Designing a nanobody against a phage transcriptional protein

The target is a phage transcriptional protein from Gammaproteobacteria, or possibly one domain of it. Its binding site spans helices and loops, with hydrophobic side chains set among polar and charged ones.

Target sequence: MTAQPTQINLLNHHAAKRLRQLREQMALSRPKFADLLGIPPTTIKNYELGYREIGGGLFLLIANHPDLKQHIDWLLTGQAPSQIAEA

Starting nanobody (VHH) sequence: EVQLLESGGGEVQPGGSLRLSCAASGFTSSIIGMSWYRQAPGKQREWVSTITREGRTSYAESVKGRFTISRDNAKNTLYLQMSSLRAEDTAVYYCATTTEYRRGGRRSVTWYWGQGTLVTVKP

The two are predicted to dock like this:
Amino acid sequence: MTAQPTQINLLNHHAAKRLRQLREQMALSRPKFADLLGIPPTTIKNYELGYREIGGGLFLLIANHPDLKQHIDWLLTGQAPSQIAEA
Amino acid sequence: EVQLLESGGGEVQPGGSLRLSCAASGFTSSIIGMSWYRQAPGKQREWVSTITREGRTSYAESVKGRFTISRDNAKNTLYLQMSSLRAEDTAVYYCATTTEYRRGGRRSVTWYWGQGTLVTVKP
Repeated sequence: MTAQPTQINLLNHHAAKRLRQLREQMALSRPKFADLLGIPPTTIKNYELGYREIGGGLFLLIANHPDLKQHIDWLLTGQAPSQIAEA
Repeated sequence: EVQLLESGGGEVQPGGSLRLSCAASGFTSSIIGMSWYRQAPGKQREWVSTITREGRTSYAESVKGRFTISRDNAKNTLYLQMSSLRAEDTAVYYCATTTEYRRGGRRSVTWYWGQGTLVTVKP
């Protein structure tokens, strides 16, 4: 066991919190958020609750989604505040 | 189209309280949630709180326990009760709606924004 798996676990924990915050600030239930991304609601639940490490596919879907792509840098790093599409 | 008008901003001492209001009008049936955001000078706009159409609330960590979001459905009015205010809470506060619509058969989500109301917490 190396220090890198522990660091990845911590990074994933923070990304899961930001994923939940993104969904919540959009006022979306897990089923509606999952539908927006074309994935099962249980996948969103498992990611948000930390039952499973967030898969790279979720990040790819968000980064390529017209309504969500502006949030990818914040989701990955927490460095930029959550950005919202301007009207 | 949704129109949003904020009010209730002002100057307050540290530890004080303010209540912000936001009146929504227009085609409000597409609104799935209402939110508060804030922008301090020289900083990016940040999320503060959201209340869904179903009444579920959520808060940014920095305001949990001090701010309360609520909504009066009969008046289409959003509120933010702010207490235990700190200098760091000084910002322009914006009301926003999350709206859902279909574009080419796909679900889309967008925001409408108010003009903002200034909250200043004296140093």

Residues are numbered sequentially along each chain, rather than by an antibody scheme. On the target, M26, K32, D35 and L36 lie in helices, while A27, L28 and D67 lie in loops. Nothing here is measured in a laboratory: both the structures and the outcomes are computed. Each step mutates the best binder so far, called the reference, and is compared with it.

1. What happens when the binder takes G33->P in CDR1 and V109->T in CDR3? The pair is computed to be strongly unfavorable and is dropped. In the reference, G33 grazes target A27, while V109 rests against target M26 and L36 and makes a backbone hydrogen bond to D67. The variant cannot be placed reliably. Proline may constrain the loop, and threonine brings a hydroxyl to a hydrophobic patch, so either could be responsible.

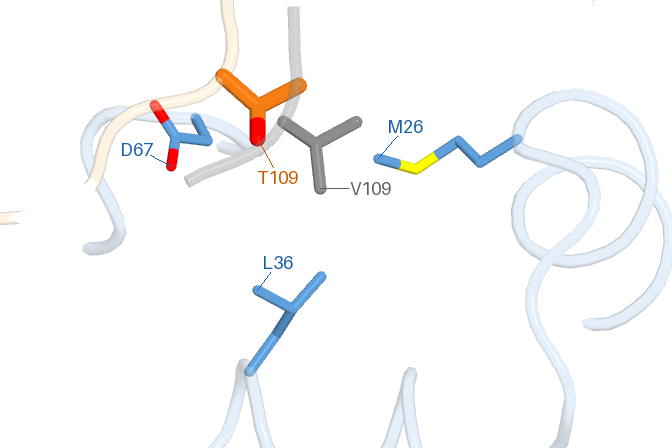
Binder V109->T beside target M26, L36 and D67, with the old side chain gray, the new one orange and target residues blue. Dashes in these pictures mark polar contacts in a single prediction; the description keeps to bonds found in a majority of the models.

2. How does G33->P fare alongside W111->Y in CDR3? This combination is computed to be highly unfavorable, and the starting design remains the reference. Binder W111 lies against target M26 and I84, but no dependable pose shows what tyrosine does there. Proline is common to both setbacks and is therefore a suspect, although it is not tested alone.

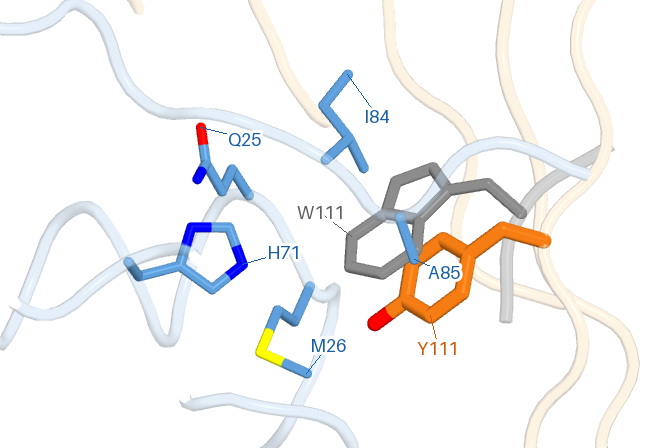
Binder W111->Y, laid onto the reference pose, near target Q25, M26, H71, I84 and A85.

3. What follows from T50->H in CDR2 with R107->E in CDR3? The effect is computed to be very unfavorable, so neither is kept. Binder T50 touches target A27. R107 forms a salt bridge with target D35 and touches L36, though it also sits near the like-charged K32. The variant's pose is uncertain, but glutamate could be repelled by D35, or histidine could crowd A27.

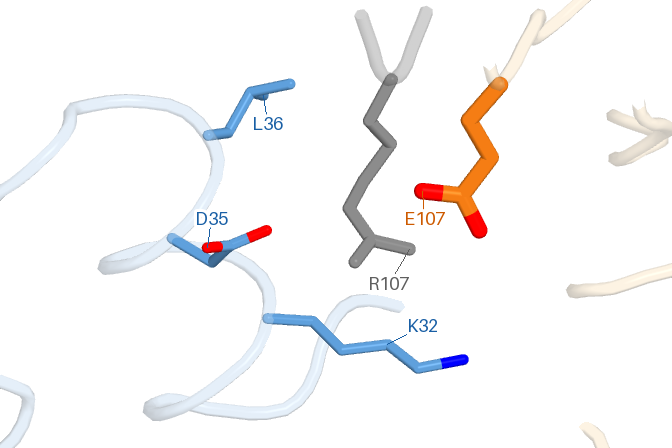
Binder R107->E, laid onto the reference pose, near target K32, D35 and L36.

4. What do R107->Y and V109->I, both in CDR3, do together? They are computed to be favorable, and both enter the reference. Tyrosine gives up the salt bridge to target D35 but lies across L28, K32, D35 and L36, without bringing a positive charge near K32. Isoleucine keeps valine's contacts with target M26 and L36 and adds L28, although the backbone hydrogen bond to D67 drops out. Elsewhere, binder R102 pairs with target D35, binder I32 reaches target A27, and binder W111 leaves target I84. Fuller coverage of the leucines plausibly helps, but neither mutation can be credited alone.

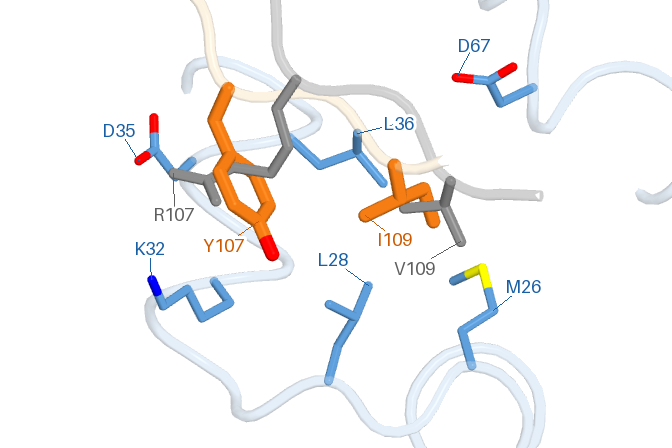
Binder R107->Y and V109->I with target M26, L28, K32, D35, L36 and D67.

5. How does the binder respond to T98->V and W111->E in CDR3? The change is computed to be favorable, and both mutations are carried forward. Both positions touch target M26 before and after, but glutamate adds hydrogen bonds to target Q70 and H71. Binder Q44 also gains contact with target A80, and binder I109 with target D67. A likely reading is that valine suits the nonpolar methionine while glutamate finds polar partners, though their contributions are not separated.

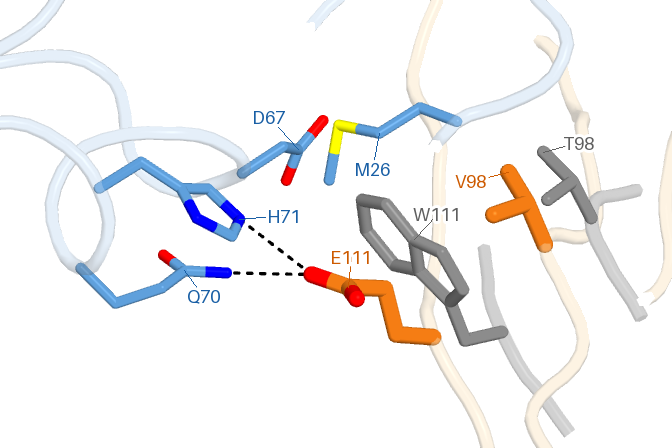
Binder W111->E and T98->V with target M26, D67, Q70 and H71.

6. What is the effect of S58->A in CDR2 with Y107->F in CDR3? It is computed to be strongly unfavorable, leaving the reference unchanged. Binder S58 only brushes target E24, whereas Y107 covers target L28, K32, D35 and L36. Each mutation removes a hydroxyl, and no trustworthy pose results. Tyrosine's hydroxyl may suit its charged neighbors, but the loss of serine could matter too.

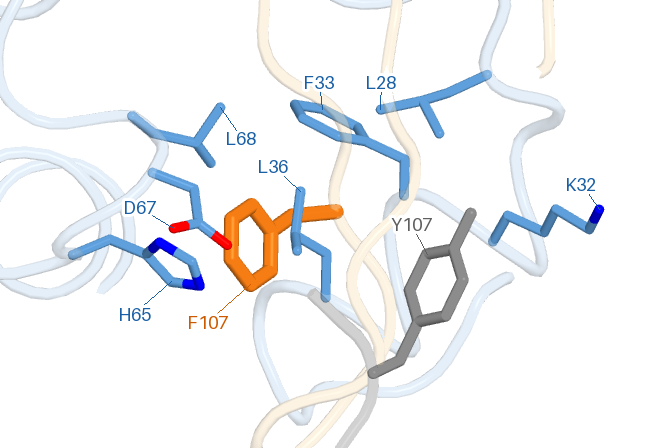
Binder Y107->F, laid onto the reference pose, among target residues including L28, K32, L36 and D67.

7. What if CDR3 receives I109->F and E111->F? This variant is computed to be unfavorable by a wide margin and is discarded. F109 still touches target L28 and L36 but loses M26 and D67, including a backbone hydrogen bond to D67 present in the current reference. F111 keeps target M26 but loses the hydrogen bonds to Q70 and H71. Binder I32, S35 and R102 also lose their links to target L28, Q25 and D35, respectively. The rings seem to fit poorly and to cost useful polar contacts.

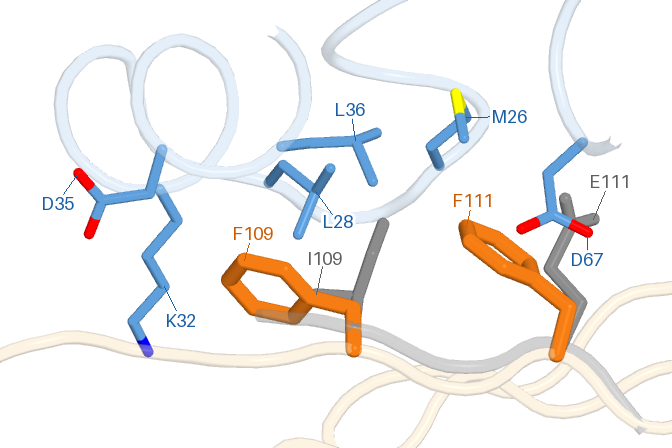
Binder I109->F and E111->F, with the reference laid onto the new pose, near target M26, L28, L36 and D67.

8. Do V98->W and R106->M in CDR3 alter the outlook? They are computed to be roughly neutral, and the reference stands. Where valine touches target M26, tryptophan reaches Q25, M26 and A27 and hydrogen-bonds to the Q25 backbone. Methionine loses arginine's faint contact with target H65 and P66. Binder Y37 gains a hydrogen bond to target Q25, while binder E111 slips off target M26. The gains and losses may cancel.

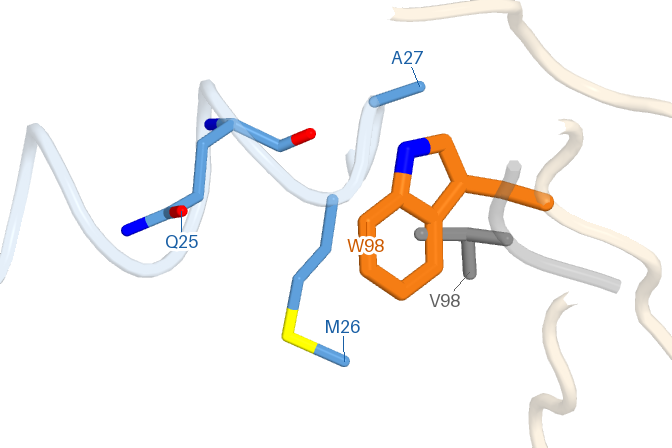
Binder V98->W with target Q25, M26 and A27.

9. What comes of S35->D in CDR1 with S58->A in CDR2? The outcome is computed to be highly unfavorable, and both are set aside. Binder S35 hydrogen-bonds to the backbone of target Q25. In the variant the pose changes: the aspartate touches and hydrogen-bonds to target H14, and alanine loses serine's light contact with target E24. A carboxylate may not suit the original position, but S58->A also appears in step 6 and could contribute to both results.

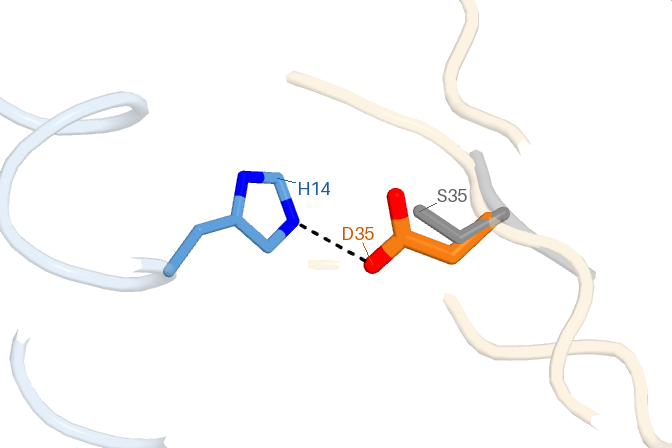
Binder S35->D, with the reference laid onto the new pose, beside target H14.

10. How do T50->I in CDR2 and Y101->R in CDR3 compare with the reference? Together they are computed to be favorable, and both are adopted. Isoleucine keeps threonine's contacts with target Q25 and A27 but loses its hydrogen bond to the Q25 backbone. Neither residue at binder position 101 touches the target consistently. Binder S35, W47 and T52 lose links to target Q25, Q21 and A27, respectively. A better hydrophobic fit at position 50 is possible, but the contacts do not explain the gain.

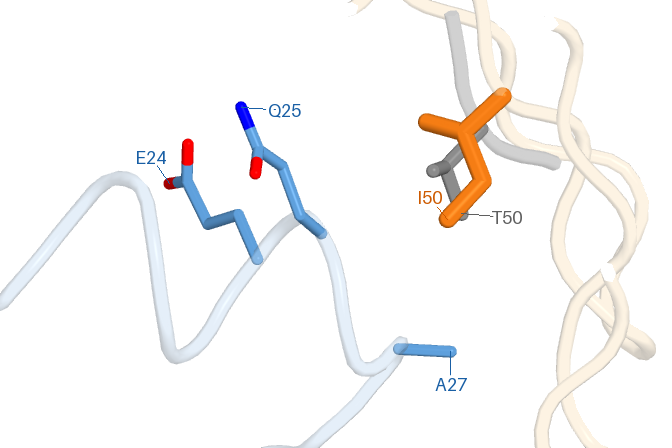
Binder T50->I with target E24, Q25 and A27.

11. What results from R56->Q in CDR2 and S108->T in CDR3? The pair is computed to be unfavorable and is not retained. Binder position 56 has no lasting target contact before or after, and threonine, like serine, merely skims target L36 and D67. These contacts offer no reason for the decline.

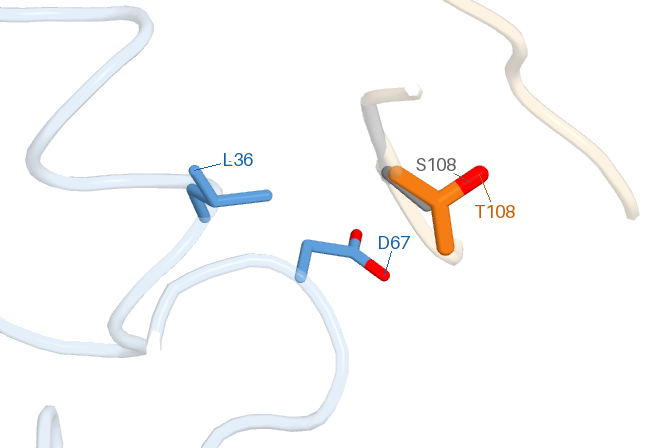
Binder S108->T with target L36 and D67.

12. Where do T52->Y in CDR2 and S108->N in CDR3 leave the design? Their effect is computed to be about neutral, so neither is adopted. Binder T52 hardly reaches target A27, whereas tyrosine rests on it and hydrogen-bonds to the backbone of target E24. Asparagine replaces serine's glancing contacts with a hydrogen bond to target D67. Added hydrogen bonds need not improve a prediction, perhaps because polar groups give up water to form them.

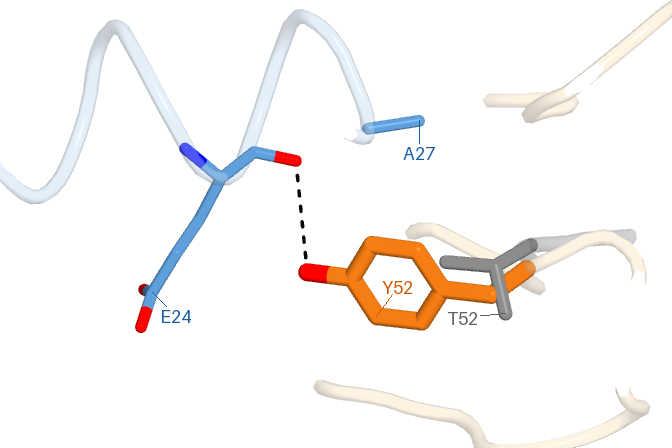
Binder T52->Y with target E24 and A27.

13. What happens when I50->T in CDR2 and Y107->R in CDR3 restore the starting residues? The reversal is computed to be unfavorable, so I50 and Y107 stay. Threonine touches target A27 but not Q25. Arginine regains the salt bridge to target D35 and keeps L36, but no longer lies against L28 or K32. Binder R102 loses its own bridge to D35, and binder I32 and I109 lose target A27 and L28, respectively. New contacts from binder Y37, W47 and T52 apparently do not compensate. This agrees with steps 4 and 10 without isolating either position.

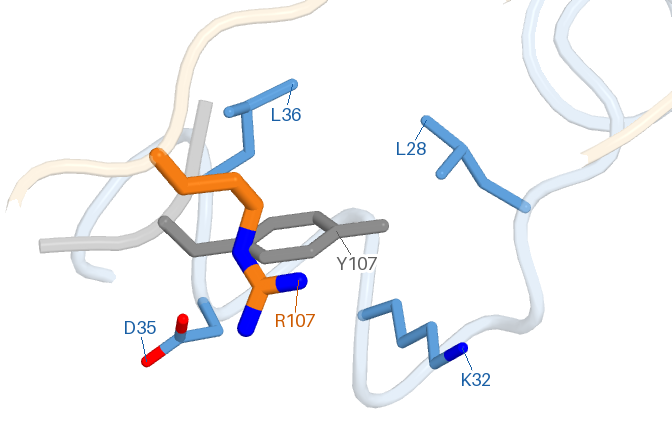
Binder Y107->R with target L28, K32, D35 and L36.

14. How does S108->N in CDR3 fare with R56->N in CDR2? This version is computed to be unfavorable, and the reference holds. Binder N108 again hydrogen-bonds to target D67, while position 56 still lacks a steady partner. Taken with steps 11 and 12, this suggests that losing R56 carries a cost, although no contact accounts for it.

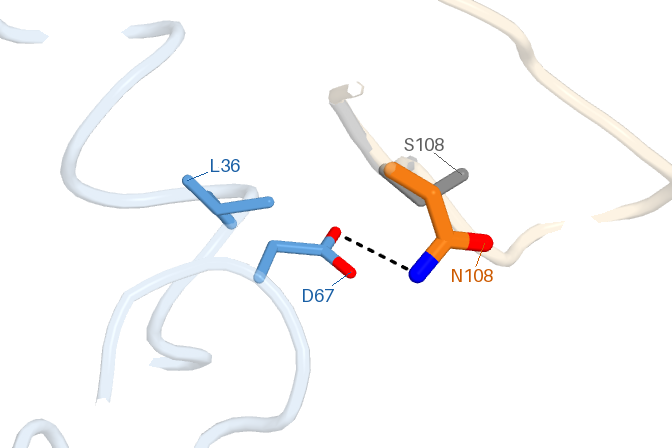
Binder S108->N with target L36 and D67.

15. What about I32->V in CDR1 with S108->G in CDR3? These mutations are computed to be unfavorable and are left behind. Binder I32 sits against target A27, while the shorter valine only grazes M26 and A27. Glycine keeps serine's marginal contact with target L36 and D67, and binder R101 gains a salt bridge to D67. Looser packing or a more flexible loop may outweigh that gain.

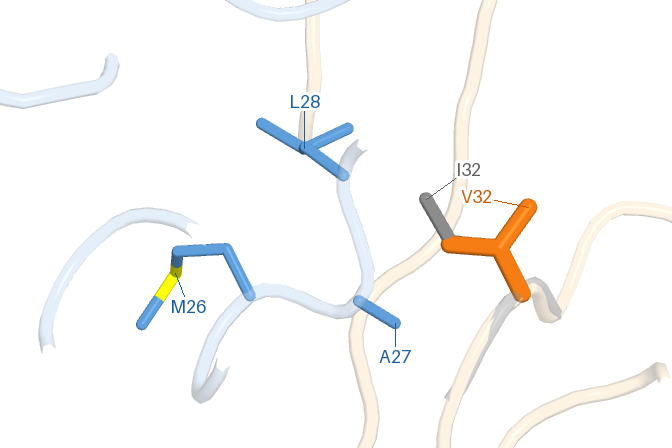
Binder I32->V with target M26, A27 and L28.

16. What does I32->V in CDR1 do when paired with S108->Y in CDR3? The result is computed to be strongly unfavorable, and neither is kept. Here valine retains contact with target A27, and tyrosine, like serine, only brushes target L36 and D67. Binder Y107, however, loses contact with target D35. A bulky neighbor may disturb it, though this small contact change hardly explains so large a drop.

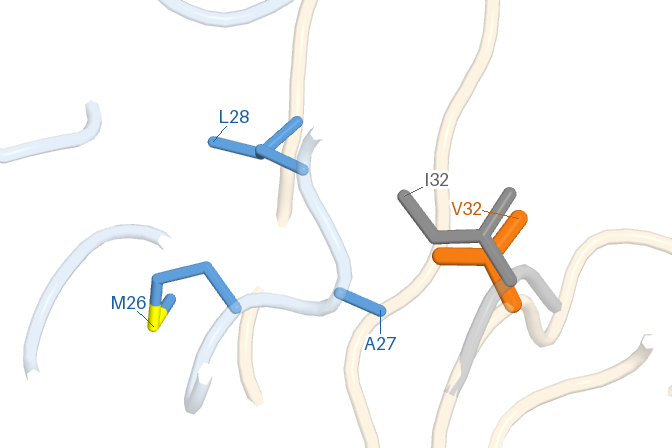
Binder I32->V beside target M26, A27 and L28.

The best design overall comes from step 10 and carries T50->I, T98->V, Y101->R, R107->Y, V109->I and W111->E. It is computed to be far more favorable than the start, and its interface is predicted with confidence.

Final sequence: EVQLLESGGGEVQPGGSLRLSCAASGFTSSIIGMSWYRQAPGKQREWVSIITREGRTSYAESVKGRFTISRDNAKNTLYLQMSSLRAEDTAVYYCATVTERRRGGRYSITEYWGQGTLVTVKP

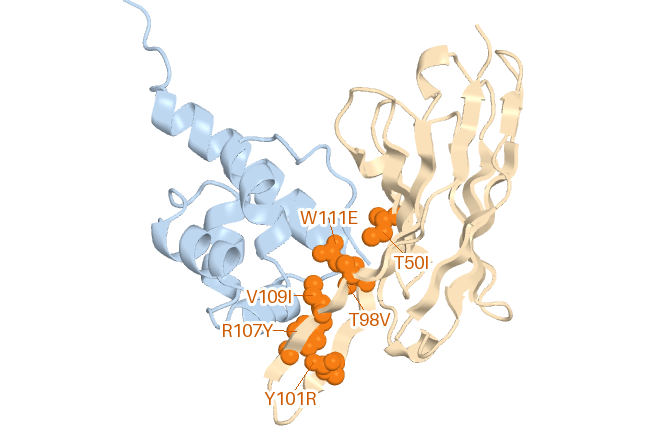
The whole final complex, with the target pale blue, the binder pale orange and side chains that differ from the start as orange spheres.

The predictions favor a binder whose CDR3 covers the target's hydrophobic M26, L28 and L36 and satisfies the polar residues around them. Binder position 107 does best with tyrosine spanning target L28, K32, D35 and L36. Position 109 favors a branched aliphatic isoleucine, and position 111 a glutamate that can hydrogen-bond to target Q70 and H71. Nonpolar V98 meets target M26, while binder E100 and R102 form salt bridges with target K32 and D35, respectively. Outside CDR3, binder I32 and I50 supply hydrophobic contact with target A27, and framework Q39 and Q44 hydrogen-bond to the backbone of target S82 and A80.

Because the mutations come in pairs, preferences at single positions remain inferences. With that caution, the predictions favor keeping binder I32, R56, S58 and S108, and avoiding proline at 33, aspartate at 35, histidine at 50, glutamate or phenylalanine at 107, threonine at 109, and phenylalanine at 109 and 111.